# Side-chain swaps in a minibinder against a Ferroplasma HTH hxlR-type protein

The starting design was a 64-residue, three-helix minibinder that lay against an HTH hxlR-type domain-containing protein from Ferroplasma, mainly through its first helix. All structures, and all judgments of whether a swap strengthened, weakened or preserved binding, were computed rather than measured.

Target sequence: MELSKILSQKHAISVLLFLSERGSVKQNELLEVIPSNLTIEKLSNSLKEAGLINITHQMMGRKIFIYSLSERGHVVALKLKEMLEAAEGIYSEKNIQEVPLNHDSQFRNLSIHGSLNALDDHIAINEINWDRSGNDRVVFVYVKLNGNNIIRLWCEVDNTYECVHTQYAWSLPDVQAMVQHQVLKVNIRKIN

Starting design: GEEELDLMFEIALAFYRLSQQAGSGAEKQAYAQASVDVHALMRAQFSDEQYNAGLRRARRRHRR

Structure prediction before any mutation:
């Protein structure tokens, strides 16, 4: 069972954070974060099977379901909250003005090598004809955090934070989302 | 600890998966940024040796 697959379900993080704030809730209270009872049932069973929530019941004329975080669910929810709060601080310190927008010809020999993976600590870039002799290479641009929690991109081949390879990385839509701390805040808060 | 690091790797991957399934470019970029930020926090909190061991464990968990 893979926790990342469980947490990547739509509304899963929002439900865990909601339960962390509210404690035990009835199903109708979960409608505040999830738009339908069918979606609640499917997601809550998945979270229960993952060991993140408890579902209990009681009789009050009819069967009423009660939802709460398990002990493991509390640990996961707390870490999620810590990471989201820390990301706000790191993101707000980023200098957006360092991202160039008008260098298409500068980047014509560059492309992403493979795909972006959340577990990688780098962006791999194909650079064709890098030596002007028809040779290609893969250039690694590493994600670095300085002592002030500012994210910087380090180019291994140029030994610098500012070169064509780091500029290319910042120009990518998936990487450029990292410069929009407010967009991250808005989207995560809307889920909550 | 090792358990905390493994949890952080799972959360980072969750944000990455959310970015791949996001319906808008802004939402996609926000989740991608969240994933990168978690990796930055892991590297700030753990040694390179711990981080690389955690990465190997995460790759084994998700190899299929």
């Amino acid at each position: 069972m893979e926790l990342s697959k469980i947490l990547s379900q739509k509304h899963a993080i929002s439900v865990l954070l909601f339960l962390s704030e509210r404690g035990s809730v009835k199903q109708n209270e979960l409608l505040e974060v999830i738009p339908s009872n069918l979606t609640i049932e499917k997601l809550s069973n998945s979270l229960k099977e993952a060991g993140l929530i408890n579902i209990t019941h009681q009789m009050m004329g009819r069967k009423i379901f009660i939802y709460s975080l398990s002990e493991r669910g509390h640990v996961v929810a707390l870490k999620l909250k810590e990471m989201l709060e820390a990301a706000e601080g790191i993101y707000s310190e980023k200098n957006i003005q360092e991202v160039p927008l008008n260098h298409d010809s500068q980047f014509r020999n560059l492309s992403i090598h493979g795909s972006l993976n959340a577990l990688d600590d780098h962006i791999a870039i194909n650079e064709i004809n890098w030596d002007r002799s028809g040779n290609d290479r893969v250039v690694f641009v590493y994600v670095k955090l300085n002592g002030n929690n500012i994210i910087r991109l380090w180019c291994e081949v140029d030994n610098t934070y500012e070169c064509v390879h780091t500029q290319y990385a910042w120009s990518l839509p998936d990487v450029q989302a990292m410069v929009q701390h407010q967009v991250l805040k808005v989207n995560i808060r809307k889920i909550n | 600890g090792e358990e905390e690091l493994d949890l952080m790797f799972e959360i980072a991957l969750a944000f990455y998966r959310l970015s791949q399934q996001a319906g808008s470019g802004a939402e996609k970029q926000a989740y991608a940024q969240a994933s990168v930020d978690v990796h930055a926090l892991m590297r700030a909190q753990f040694s390179d040796e711990q981080y690389n061991a955690g990465l190997r464990r995460a790759r084994r968990r998700h190899r299929r």

On binder helix 1, L7, M8, I11 and F15 covered a largely nonpolar patch formed by target I13, K79, L80, M83 and L84, and E4 made a salt bridge with target K79. Binder E10, L13, A14, R17, L18 and Q21 followed the target's N-terminal stretch, from L3 to S8. Helix 2 rested on the target around M83 and A87, and H62 of helix 3 touched target E2.

Each mutant was built on and compared with the best design so far, called the reference.

## E10I and L13S

The E10I/L13S mutant was predicted to bind more weakly than the starting design. Binder E10 had hydrogen-bonded to the backbone of target L3 and S4 and to the S4 side chain, which binder L13 also touched. Isoleucine cannot make those bonds and serine offers less surface, so either swap may have contributed. The mutant could not be placed reliably.

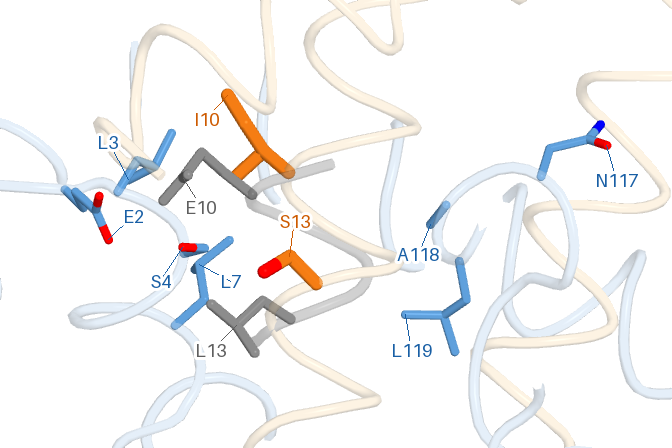
E10I and L13S near target L3, S4 and L119, with old side chains in gray, new ones in orange and target residues in blue. Only one of the repeated predictions is pictured each time, with dashes for its possible hydrogen bonds; the text counts only contacts that most of the models share.

## E10R and Q21M

Predicted affinity fell sharply with E10R and Q21M, and no dependable binding geometry emerged. Arginine cannot accept hydrogen bonds from backbone amides, as glutamate probably did at target L3 and S4. Methionine likewise lacks the amide that had linked binder Q21 to the backbone of target S8.

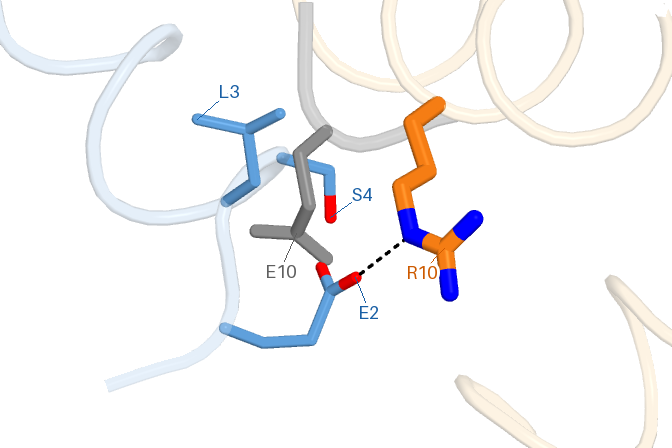
E10R beside target E2, L3 and S4.

## I11R and A14V

With I11R and A14V, predicted binding was far weaker. Binder I11 had nestled among target K79, L80 and M83, and A14 against target S4 and L7. The modelled complex was uncertain, but burying a charge near lysine and crowding an alanine site were both plausible costs.

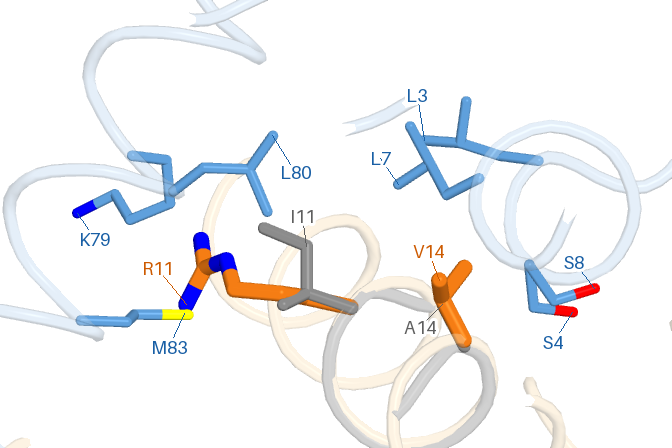
I11R and A14V, overlaid on the earlier pose, with target S4, L7, K79, L80 and M83.

## F15N and V38I

Pairing F15N with V38I gave much lower predicted affinity. In the reference, binder F15 lay against target I13 and L84, and binder V38 against target M83. A small polar asparagine seemed poorly suited to that greasy surface, although the mutant had no trustworthy pose and the bulkier isoleucine could also have mattered.

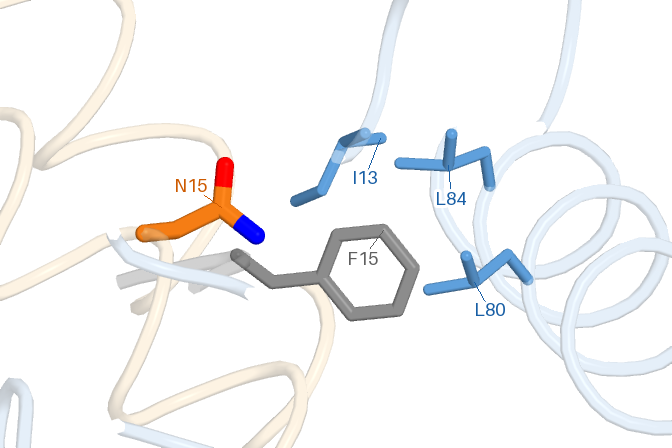
F15N with target I13, L80 and L84.

## Q20R and Q33R

The mutant carrying Q20R and Q33R was predicted to bind far more tightly and became the reference. Binder Q20 had lacked a stable partner, and Q33 had only grazed target Y91. Now R20, on helix 1, formed a salt bridge with target E156 and a hydrogen bond with target Y142. R33, on helix 2, leaned on target Y91 and hydrogen-bonded to target N126.

The binder also shifted, bringing its Y16 onto target F140 and Y142 and giving its R17 a hydrogen bond to target S4. The long arginines probably helped extend the interface across the target's strands, though their contributions were not separated.

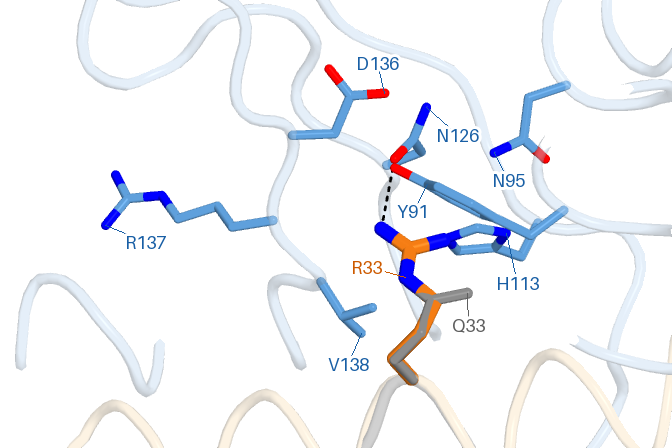
Q33R near target Y91 and N126, with the old binder superposed on the new pose.

## Y16E and V36I

Y16E and V36I left predicted affinity about the same and were not kept. Binder Y16 had contacted target L119, H122, F140 and Y142, whereas glutamate hydrogen-bonded to target N117 and H122, close to the like-charged D121. Binder I36 retained target H113 and V138 and added A124. Binder R20 traded its bonds to target Y142 and E156 for a salt bridge with D121. Gains and losses may have cancelled.

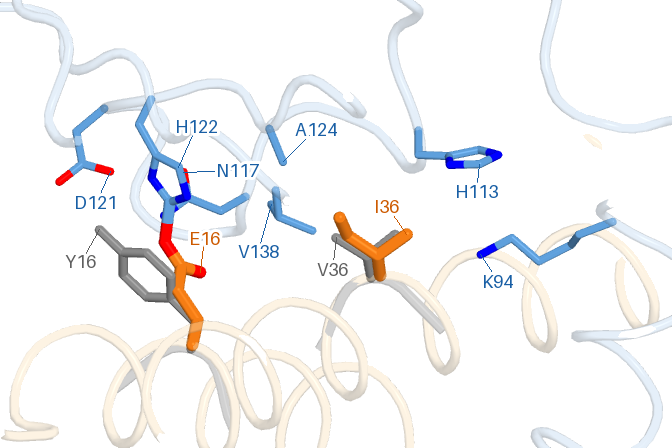
Y16E and V36I among target H113, N117, D121, H122, A124 and V138.

## A58S and R59E

Much weaker binding was predicted for A58S with R59E, both on helix 3. Binder R59 had paired with target D120, rested on A118 and hydrogen-bonded to the N117 backbone, while binder A58 only brushed A118. Neither replacement held a contact, and the binder moved, its L7 leaving target V76 and its Y16 leaving target L119. Charge reversal beside an aspartate was the likelier cause.

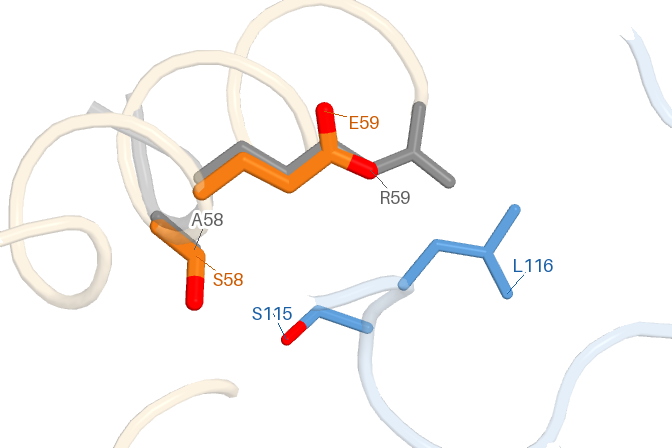
R59E and A58S near target S115 and L116, with the old binder superposed on the new pose.

## A58F and R59W

A58F and R59W lowered predicted affinity greatly, leaving the binder's placement unresolved. Tryptophan, like glutamate, cannot form a salt bridge with target D120, which again suggested a need for positive charge at binder position 59. The two large rings might also have crowded that target loop.

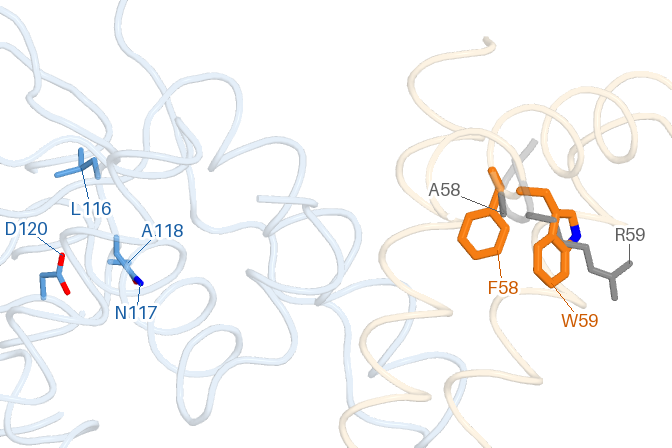
R59W and A58F with target L116, N117, A118 and D120.

## F9E and R60A

Predicted affinity rose with F9E and R60A, and both were carried into the new reference. Neither original residue had engaged the target consistently. Binder E9 now touched target A118, A60 stayed free, and binder Q29 lost its packing against target V138. These small changes did not clearly explain the gain.

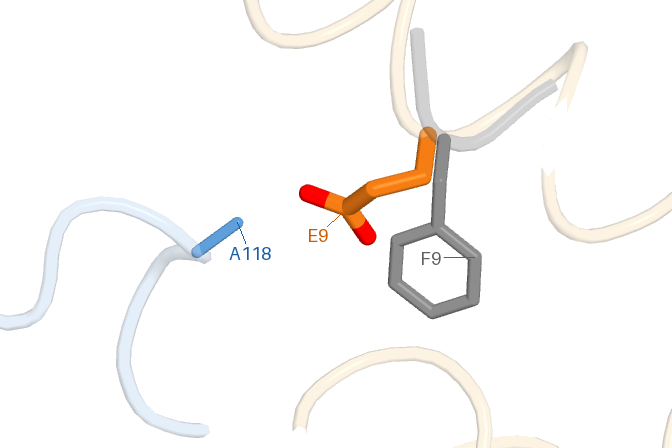
F9E next to target A118.

## M8E and V36T

The M8E/V36T mutant was predicted to bind more weakly. Like methionine, binder E8 lay against target K79 and M83, and it added a salt bridge to K79. Binder T36, however, lost valine's contacts with target H113 and V138. Elsewhere, binder Y16 and R20 stopped packing against target F140 and Y142, respectively, and binder Q21 lost its bond to target S8. The new ion pair apparently did not repay making two nonpolar sites polar.

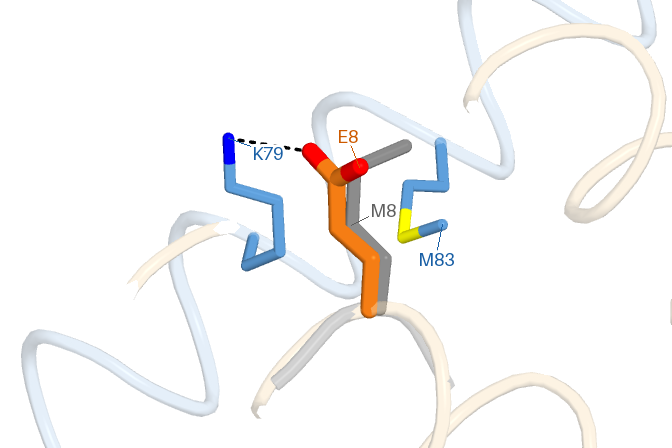
M8E with target K79 and M83.

## L7F and A14Y

L7F together with A14Y caused a large drop in predicted affinity. Binder L7 had fitted against target V76 and K79, and binder A14 against target S4 and L7. No reliable complex was obtained. Both mutants that enlarged A14 fared badly, suggesting little room there, but each carried a second swap.

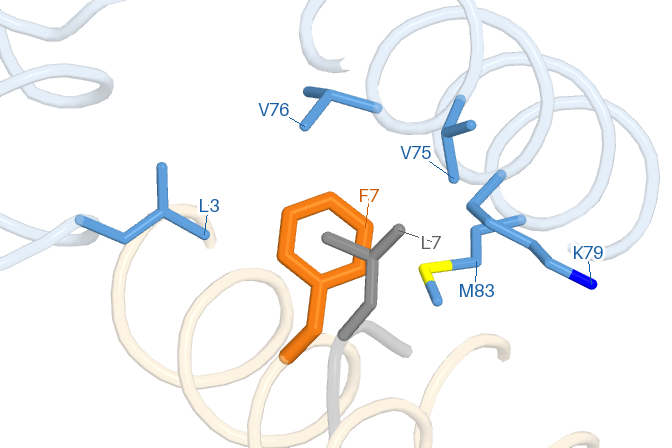
L7F amid target L3, V75, V76, K79 and M83.

## E10R and H39N

Combined with H39N, E10R again gave far weaker predicted binding and an uncertain pose. Binder H39 had no lasting target contact, so suspicion fell mainly on losing the hydrogen bonds from binder E10 to target S4. These seemed to matter more than relieving the repulsion from nearby target E2.

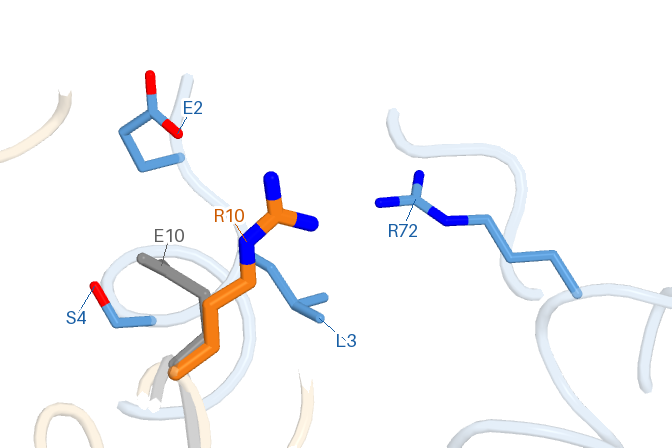
E10R, overlaid on the earlier pose, with target E2, L3, S4 and R72.

## R17Y and V38S

R17Y and V38S raised predicted affinity greatly, and this mutant became the reference. Binder R17 had lain along target S4, K5 and S8, its positive charge close to that of K5. Tyrosine gave up a hydrogen bond to S4 but kept the packing and reached target L119. Binder S38 made only marginal contact with target M83, where valine had packed. Binder F15 gained target L80, and binder R43 left target G114. Less repulsion and broader packing at position 17 offered a plausible explanation, although V38S may have contributed.

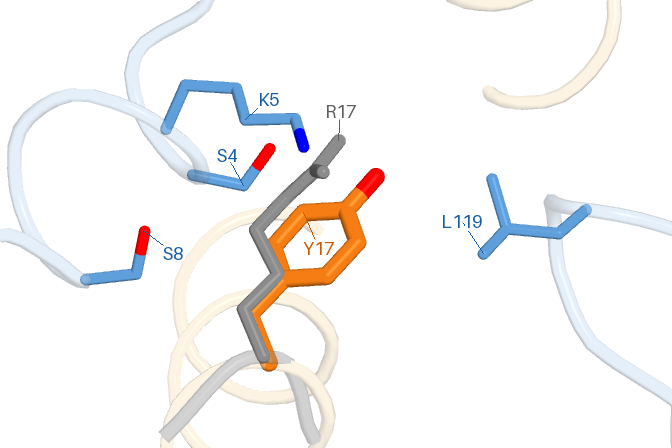
R17Y with target S4, K5, S8 and L119.

## Y17F and L55F

Predicted binding weakened with Y17F and L55F. Binder F17 kept target S4, K5 and S8 but lost L119, while binder position 55 moved from target L116 and N117 to L184. As the binder shifted, its L13 and Y16 also left target L119, meeting L184 and H181, respectively. Either the missing hydroxyl or the larger residue 55 could have drawn it off the L119 loop.

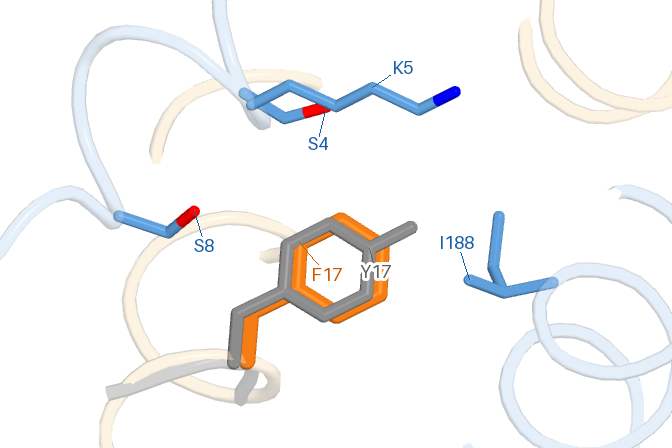
Y17F near target S4, K5, S8 and I188, with the old binder superposed on the new pose.

## F15L and A40D

Predicted affinity was essentially unchanged by F15L and A40D, so the reference stood. Binder L15 kept target L84 but lost I13 and L80, and binder Y17 lost target L119. Binder D40 gave up alanine's contacts with target Y91, but it and binder D37 each gained a hydrogen bond to target H113, perhaps offsetting the reduced packing.

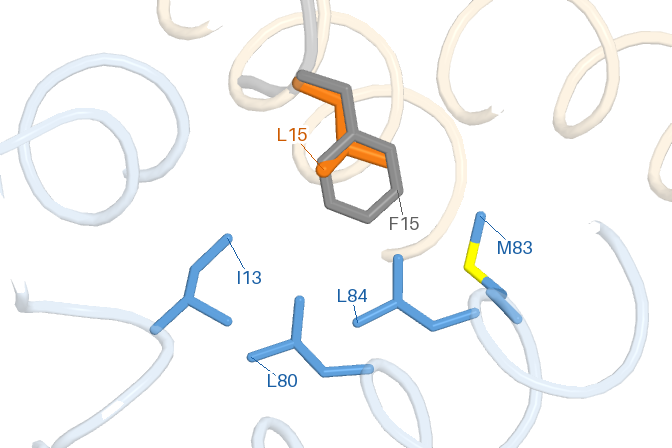
F15L with target I13, L80, M83 and L84.

## The design carrying F9E, R17Y, Q20R, Q33R, V38S and R60A

The best design overall combined these six swaps. It was predicted to bind far more tightly than the starting design, and its interface was modelled with confidence.

Final design: GEEELDLMEEIALAFYYLSRQAGSGAEKQAYARASVDSHALMRAQFSDEQYNAGLRRARARHRR

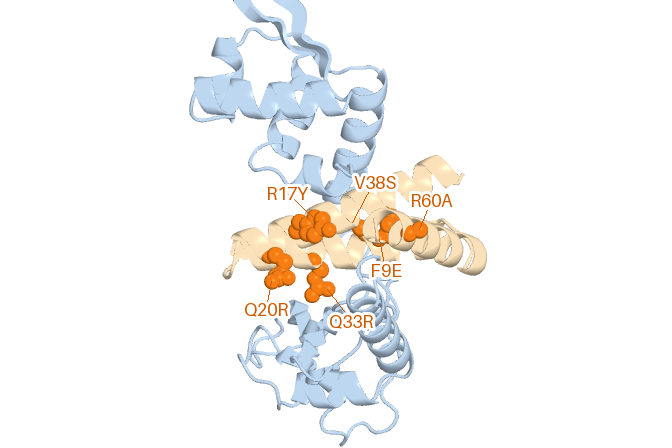
The final complex, with the target in pale blue, the binder in pale orange and side chains that differ from the start as orange spheres.

## What the predictions favored

Because swaps came in pairs, preferences at single positions remained inferences. On binder helix 1, the predictions favored nonpolar residues at 7, 8, 11 and 15 against the target helix spanning V76 to L84. Along the target's N-terminal stretch, they favored a hydrogen-bond acceptor such as glutamate at binder position 10, a small residue at 14, and an uncharged tyrosine at 17 reaching from target K5 to L119.

Around this core, they favored arginine at binder positions 20, 33 and 59, facing target E156, N126 and D120, respectively. Valine or isoleucine suited binder position 36, against target H113 and V138, and leucine suited 55, against target L116 and N117.

The binder changes to avoid were those that accompanied lower predicted affinity: replacing E10 or R59, enlarging L7, A14 or L55, and putting polar or charged side chains at 8, 11, 15 or 36.